Substitutions in a minibinder against a Bacteroidales DUF4433 protein

The binder covers a surface of short helices and loops on a DUF4433 domain-containing protein from Bacteroidales, where aromatic and aliphatic side chains lie among polar and charged ones. All structures and outcomes here are predictions, with no affinity measurements behind them.

Target sequence: MNRRSNWEDFKNILEQNHITKLYHFTDRDNLENIIKNGGLYSWKDCEERGINIPKPGGGGPGSPSWSLDKRDNLEHYVRVSFTMNHPMMYVAMNEGRISNPVILEIDPEVIYDENTKYADRNAVRNGAHVGGSLEDFKKIHFQTIKARNHFDFDVDEQPFYQAEILVKNTIPLKYIKNIGNFGIPIPSQPQML

Starting binder, 82 residues: SRRERLLAALTSLAEEFRRDPDLSDDDREQAAYALSFLLTQLRNDGDSRFLRRSGVARFIKKNFKGFVRERAERVLERAFRR

The predicted pose of the binder on its target:
């Protein structure tokens, strides 16, 4: 990962808003493959590299958003949130795509990468502002993402709870701060594809 | 039991809305979020408000609109009638 030249402006916003962690929900059954392959890959990168994800929670083949990711050129992005309580987690559980939810804690360093994009809500939703600039990052409703859950707001503000960080291709294991907490051995030389 | 009937009704309703080709993407998405949240709370003895009809009814009224709200309210009334 290479930091963008204005990364300190992003850092100042994170500090002002007391943001020290980002989140990605997944299924415990996926963790062995995430560790074996040296990171968390986008669904399209998994497909291209033959990486098996037993419990795909969102994105990729068989997910409700698969065609929307293709339409919006988001297939190669790992989706990361500001909340531990993402409403899509409940959808994935209810639809049987996730049975053992776990929350990965992602290092905010991924925000500074030159290829990272920012969405003020679910990136494929109509009216979403998506882009890779500081101005796009500033459109995130930072007071809204601090809430307990999606339903703490009226319906007009609820979409902004789903603001996301779009990390291109993969998040290496070193940026998954709690990856060692799940009782799965981490090899000294994980395979990076 | 009433809880079991409500779970079954809300599960069926979620599937109905997921498959409805006439719903806008925004209405389908909001319905999926709201119904999945309710189902999770009911299955896991979550927020106690949802053990009562009034709590579920207020949640539906707040988070659904138009046809989706009207359909959900009818399903709720049927589930609590028995």
């Amino acid at each position: 990962m290479n930091r963008r030249s204005n990364w300190e402006d992003f850092k100042n916003i994170l500090e002002q808003n007391h943001i020290t962690k980002l989140y990605h929900f997944t299924d415990r059954d996926n963790l062995e493959n995430i560790i074996k392959n040296g990171g968390l890959y986008s669904w399209k990168d998994c497909e291209e590299r033959g990486i098996n994800i037993p419990k795909p929670g969102g994105g990729g083949p068989g997910s409700p958003s698969w065609s929307l990711d293709k339409r919006d050129n988001l297939e190669h992005y790992v989706r990361v949130s500001f909340t531990m309580n993402h409403p899509m987690m409940y959808v994935a559980m209810n639809e049987g795509r996730i049975s053992n939810p776990v929350i990965l804690e992602i290092d905010p360093e991924v925000i500074y990468d030159e290829n990272t994009k920012y969405a003020d809500r679910n990136a494929v939703r109509n009216g979403a502002h998506v882009g890779g600039s500081l101005e796009d990052f500033k459109k995130i409703h930072f007071q809204t993402i601090k809430a307990r859950n999606h339903f703490d707001f009226d319906v007009d503000e609820q979409p902004f709870y789903q603001a996301e960080i779009l990390v291109k291709n993969t998040i290496p294991l070193k940026y998954i701060k709690n990856i060692g907490n799940f009782g799965i051995p981490i090899p000294s030389q994980p395979q990076m594809l | 039991s009433r809880r079991e009937r409500l779970l079954a009704a809300l599960t069926s309703l979620a599937e109905e809305f997921r498959r409805d080709p006439d719903l806008s993407d925004d209405d389908r998405e909001q319905a999926a979020y709201a119904l999945s949240f309710l189902l999770t709370q009911l299955r896991n003895d979550g927020d106690s408000r949802f053990l009562r009809r009034s709590g579920v009814a207020r949640f539906i009224k707040k988070n659904f609109k138009g046809f989706v709200r009207e359909r959900a309210e009818r399903v709720l009334e049927r589930a609590f009638r028995r």

The binder's second helix runs along target Y90, V91 and N94, and both its second and third helices meet target F151. Each mutant is made from the baseline, the best design so far, and compared with it.

The mutant with A32->R and T40->V is predicted to bind more strongly. In the second helix, A32 only grazes target V91, whereas arginine lies against it and forms a salt bridge with target E95, despite the nearby positive charge of target R97. Valine replaces a hydroxyl with a methyl and extends its contact from target Y90 to M93 and N94. Binder K65 also pairs with target D156. Either substitution could be responsible, and both enter the baseline.

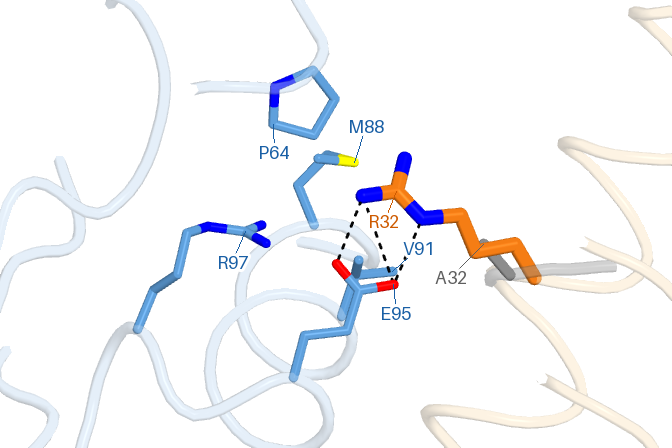
A32->R beside target V91, E95 and R97, with the old side chain gray, the new one orange and target residues blue. These views use one predicted model apiece and draw its polar contacts as dashes; the discussion ignores those that don't recur across predictions.

Following Q30->R, predicted binding is essentially unaltered. This second-helix position keeps touching target V155 but loses its hydrogen bond to target Q158, and the binder's K65 salt bridge disappears. Neither link seems essential, and the baseline stands.

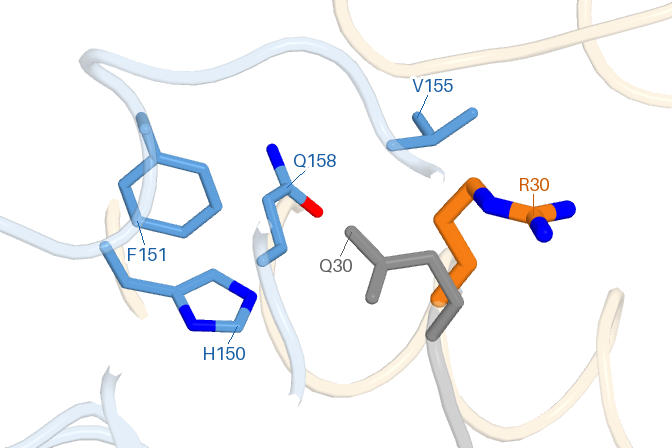
Q30->R with target F151, V155 and Q158.

Our model estimates that D26->L with Y33->D greatly diminishes binding. In the baseline's second helix, D26 pairs with target R125, while Y33 covers target P87, M88 and V91 and hydrogen-bonds to Q162. The mutant cannot be placed reliably, so its contacts are unknown. Removing a salt bridge and putting a charge against nonpolar residues are both plausible costs, and both substitutions are dropped.

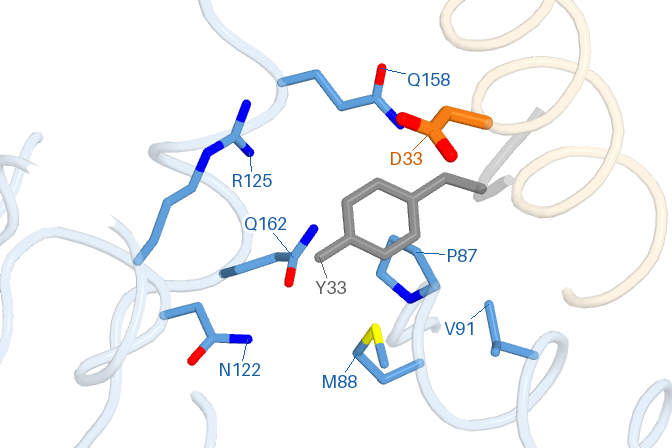
Y33->D with target P87, M88, V91 and Q162.

With F37->R in place, the binder is predicted to fall far below the baseline. From the second helix, F37 touches target Y90 and F151; arginine keeps only Y90. Binder F59 and K62 also lose hold of F151, although new contacts form nearby. A flexible, charged chain appears to be a poor replacement for a ring between aromatic neighbors, so F37 stays.

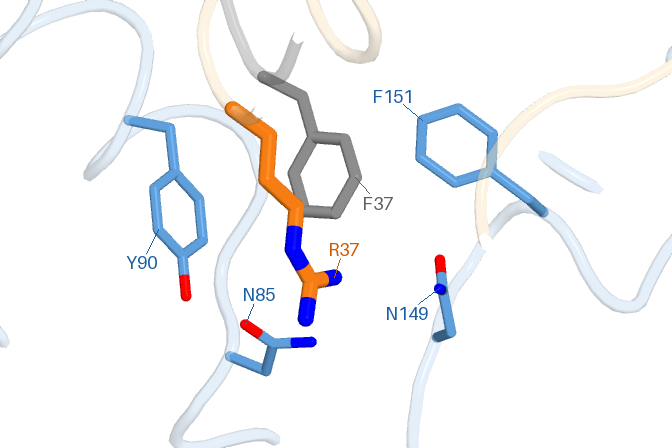
F37->R with target Y90, N149 and F151.

If N44->S is introduced, binding is expected to stay about the same. N44, late in the second helix, only brushes target M93, and the shorter serine makes no lasting contact. The binder's K65 salt bridge again goes without apparent cost. The baseline is unchanged.

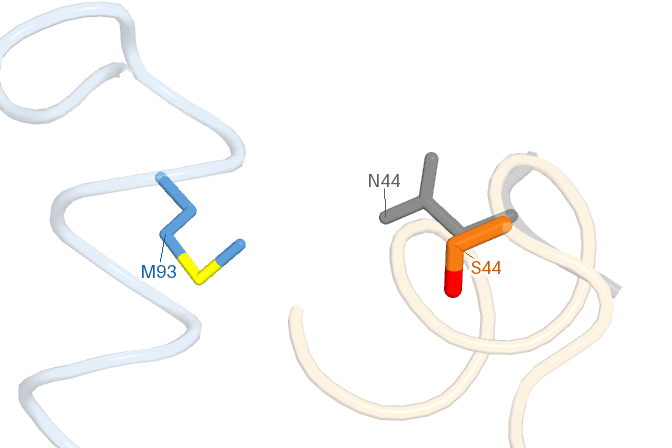
N44->S near target M93.

Our model suggests that R32->K with F37->M severely hinders recognition of the target. Lysine still touches target V91 but loses the salt bridge to E95, and methionine keeps target Y90 but loses F151. Binder Q30, S36 and K65 shed contacts too. The blame cannot be divided, though losing F151 echoes the arginine mutant at 37. Neither is kept.

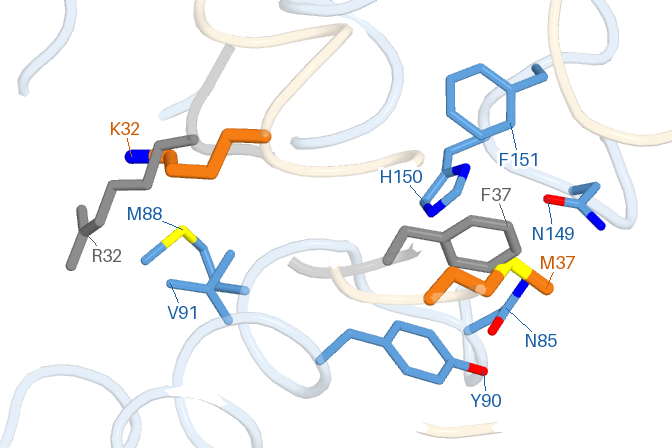
R32->K and F37->M with target Y90, V91 and F151.

The S36->D mutant is predicted to bind far less strongly. Serine sits on the second helix against target Y90, V91 and N94. Aspartate keeps these neighbors and adds hydrogen bonding to N94, so the contacts alone do not explain the drop. Stripping water from a carboxylate in this partly nonpolar spot may cost more than the new bonding repays. S36 stays.

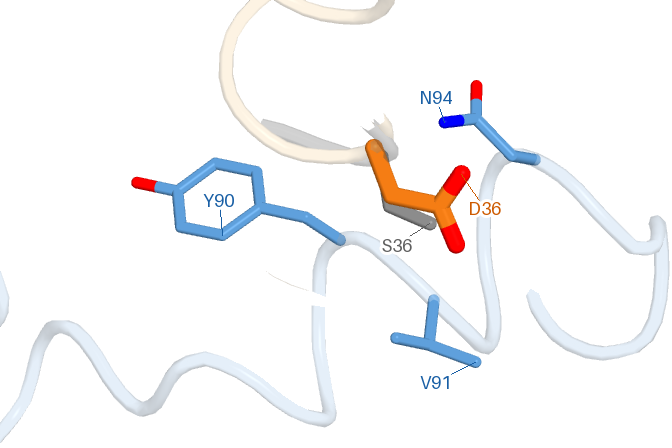
S36->D with target Y90, V91 and N94.

Following R32->W, predicted binding is reduced. Tryptophan spreads over target P64, M88, V91 and E95, but offers E95 a neutral hydrogen bond in place of a salt bridge. Binder R18 pairs with E95 instead, without rescuing the result. Charge pairing from position 32 seems worth more than a broader contact, and arginine is retained.

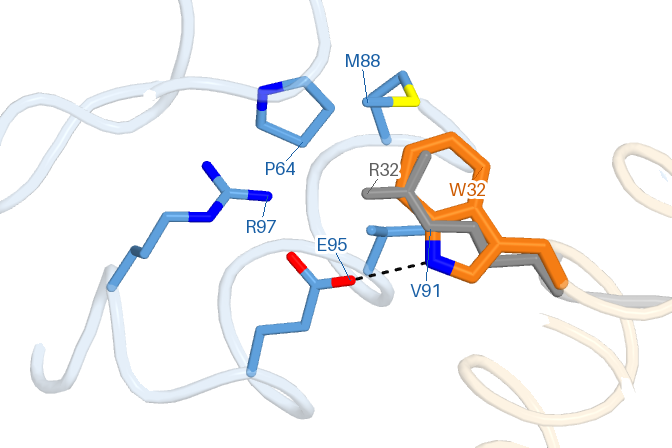
R32->W with target P64, M88, V91 and E95.

Our model estimates that E29->G leaves binding about the same. In this baseline, E29 on the second helix only skims target R125, so glycine has little contact to lose. Binder Y33 gains target F151 and K65 loses its salt bridge, with no clear net effect. The substitution is not adopted.

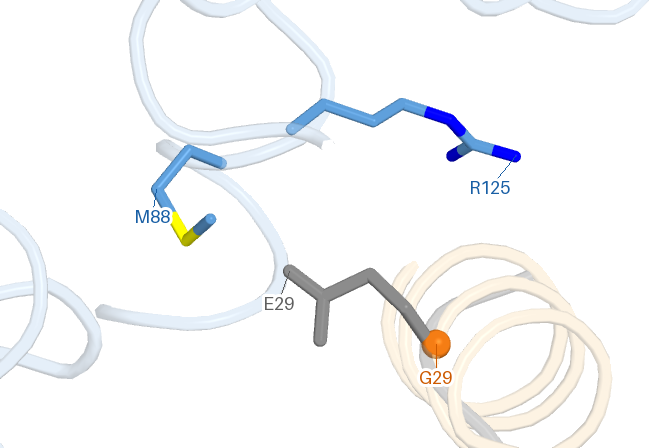
E29->G near target M88 and R125.

With F37->Y in place, the binder is predicted to outperform the baseline. The ring still rests against target Y90 and F151, and the added hydroxyl hydrogen-bonds to target N149. The gain likely comes from adding a polar link while preserving the aromatic fit. Y37 joins the baseline.

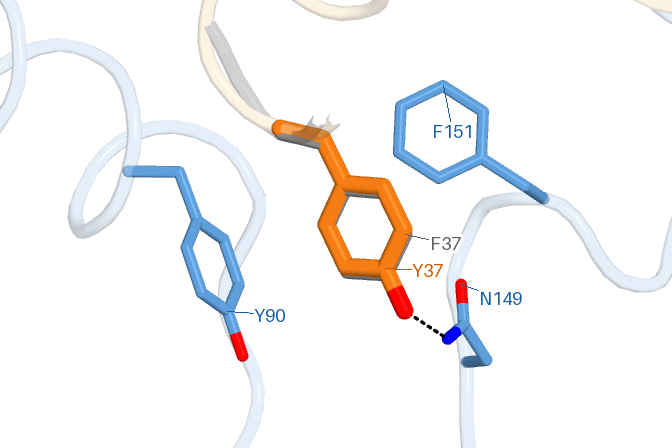
F37->Y with target Y90, N149 and F151.

If K65->R and L76->V are introduced, binding is expected to change little. Loop residue K65 now contacts target V155 without a salt bridge; arginine keeps that contact and pairs with target D156. Position 76, in the fourth helix, has no stable contact with the target either way. The D156 pairing again seems to matter little, perhaps because water competes for it. Neither substitution is carried forward.

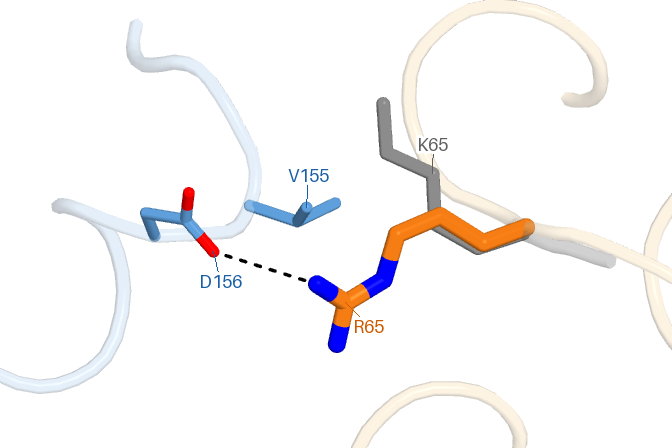
K65->R with target V155 and D156.

Our model suggests that Y37->V severely hinders recognition. Valine still touches target Y90 and F151 but cannot hydrogen-bond to N149, and binder Y33 loses its bond to target Q162. Phenylalanine also lacks the N149 bond, so the size of the drop probably reflects the missing ring as well: valine fills much less space. Y37 stays.

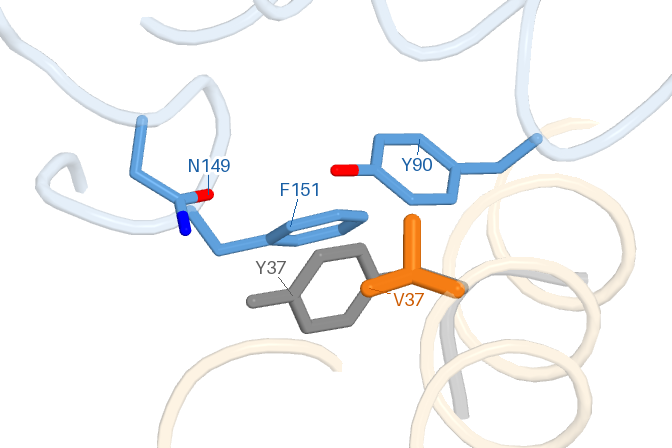
Y37->V with target Y90, N149 and F151.

The mutant with R32->K and K62->Q is expected to bind less strongly. Lysine at 32 again touches target V91 without pairing with E95. In the third helix, K62 hydrogen-bonds to the backbone of target F151, whereas glutamine merely grazes target V155. Either lost link could account for the decline, and both substitutions are set aside.

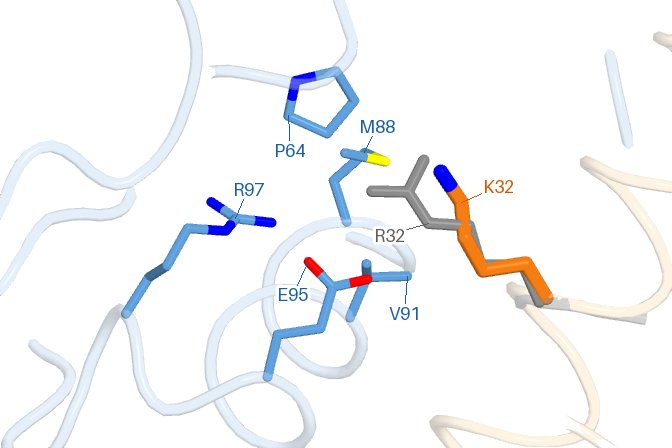
R32->K with target V91, E95 and R97.

Following I60->L, predicted binding is about the same. Neither side chain at this third-helix position holds a contact with the target, and the two are alike in size and hydrophobicity. The baseline keeps I60.

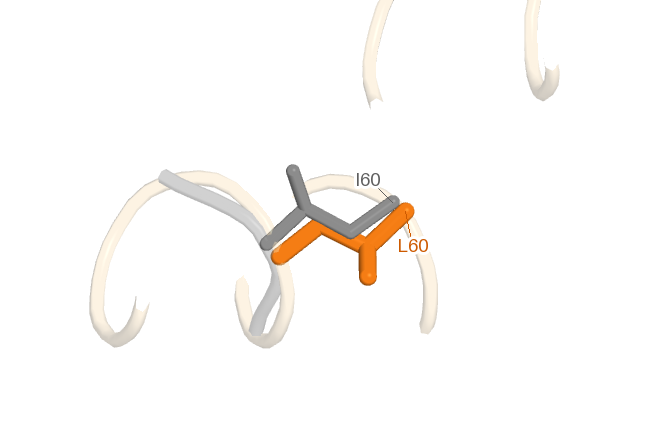
I60->L, with no target residue near enough to draw.

Our model estimates that Y37->V with L39->Q greatly diminishes binding. Valine again keeps target Y90 and F151 but loses N149. On the same helix, glutamine preserves leucine's contact with target N94 and adds a hydrogen bond, while binder R32 slips off target V91. Y37->V alone causes a similarly large drop, so L39->Q evidently does not rescue it, and its own effect is unclear. Both are dropped.

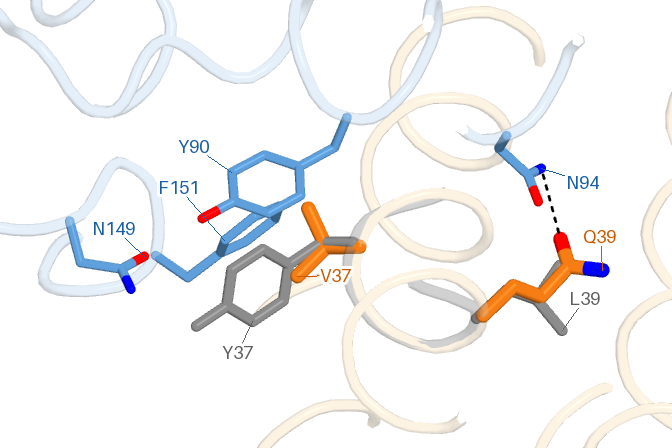
Y37->V and L39->Q with target Y90, N94, N149 and F151.

With Y33->V in place, the binder is predicted to outperform the baseline. Valine gives up tyrosine's contacts with target P87, M88, V91 and Q162 and lies against target F151. Binder D25 gains a backbone hydrogen bond with target R125, and S36 bonds to target N94. A compact nonpolar side chain may let the helix settle better, though the S36 bond also appears in the Y37->V mutants and cannot by itself signal a gain. V33 enters the baseline.

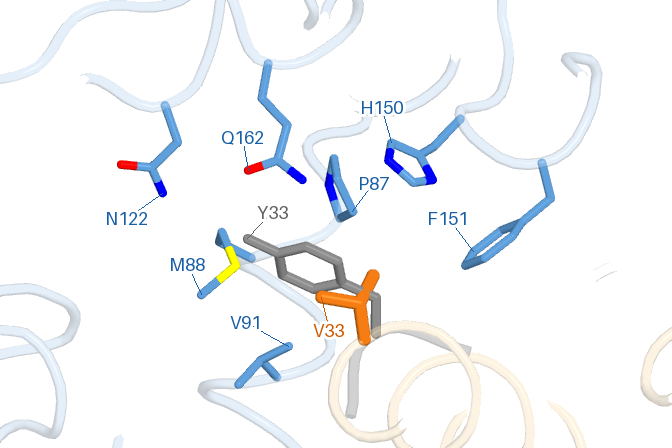
Y33->V with target P87, M88, V91, F151 and Q162.

If Y37->K and K65->P are introduced, binding is expected to weaken sharply. Lysine retains tyrosine's partners, target Y90, F151 and even the N149 hydrogen bond, while proline keeps only a faint touch on target V155. Binder V33 shifts from target F151 to V91, and binder Q30 and K62 lose their hydrogen bonds. The result fits a need for a ring at 37, but proline may also distort the loop. Neither is kept.

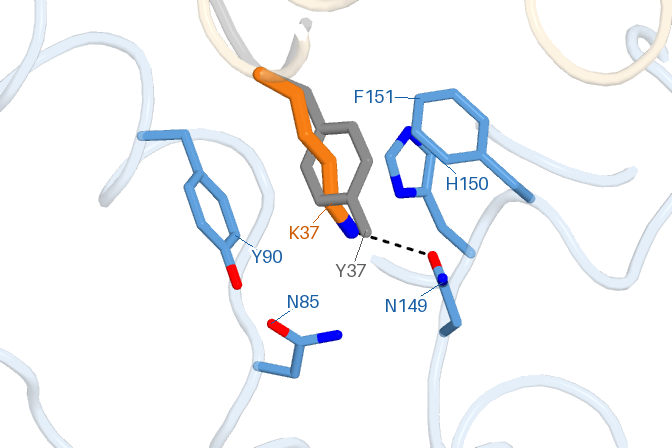
Y37->K with target Y90, N149 and F151.

The best design overall carries A32->R, Y33->V, F37->Y and T40->V. It has a confidently modelled interface and is predicted to bind far better than the start.

Final binder: SRRERLLAALTSLAEEFRRDPDLSDDDREQARVALSYLLVQLRNDGDSRFLRRSGVARFIKKNFKGFVRERAERVLERAFRR

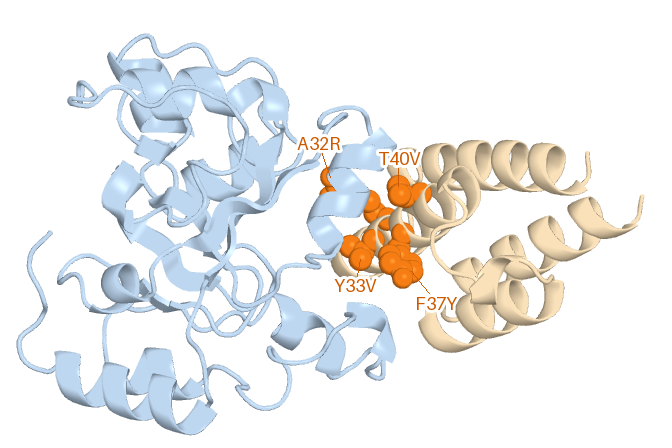
The final complex, with the target pale blue, the binder pale orange and the side chains that differ from the start as orange spheres.

The predictions favor a binder whose second helix carries most of the interface, with an aromatic ring at 37 against target Y90 and F151. Tyrosine, which also reaches target N149, does best; every mutant with a nonaromatic residue there falls far behind. Target F151 is further surrounded by binder V33, A34, F59 and N63, with K62 bonding to its backbone. Compact, nonpolar valine is preferred to tyrosine at 33, and small, neutral serine suits 36. Arginine at 32, pairing with target E95, beats tryptophan, and neither lysine mutant forms that pair. Valine at 40 fits against target Y90, M93 and N94, though its separate benefit is untested.

The predictions argue against aspartate at 36 and, less certainly because they come in paired substitutions, against aspartate at 33 or giving up binder D26 and K62. Binder positions 29, 30, 44, 60, 65 and 76 tolerate the swaps E29->G, Q30->R, N44->S, I60->L and K65->R with L76->V, but gain nothing from them. Added contacts are no guarantee on this surface: the modelled fit and charge of the central side chains appear to count for more.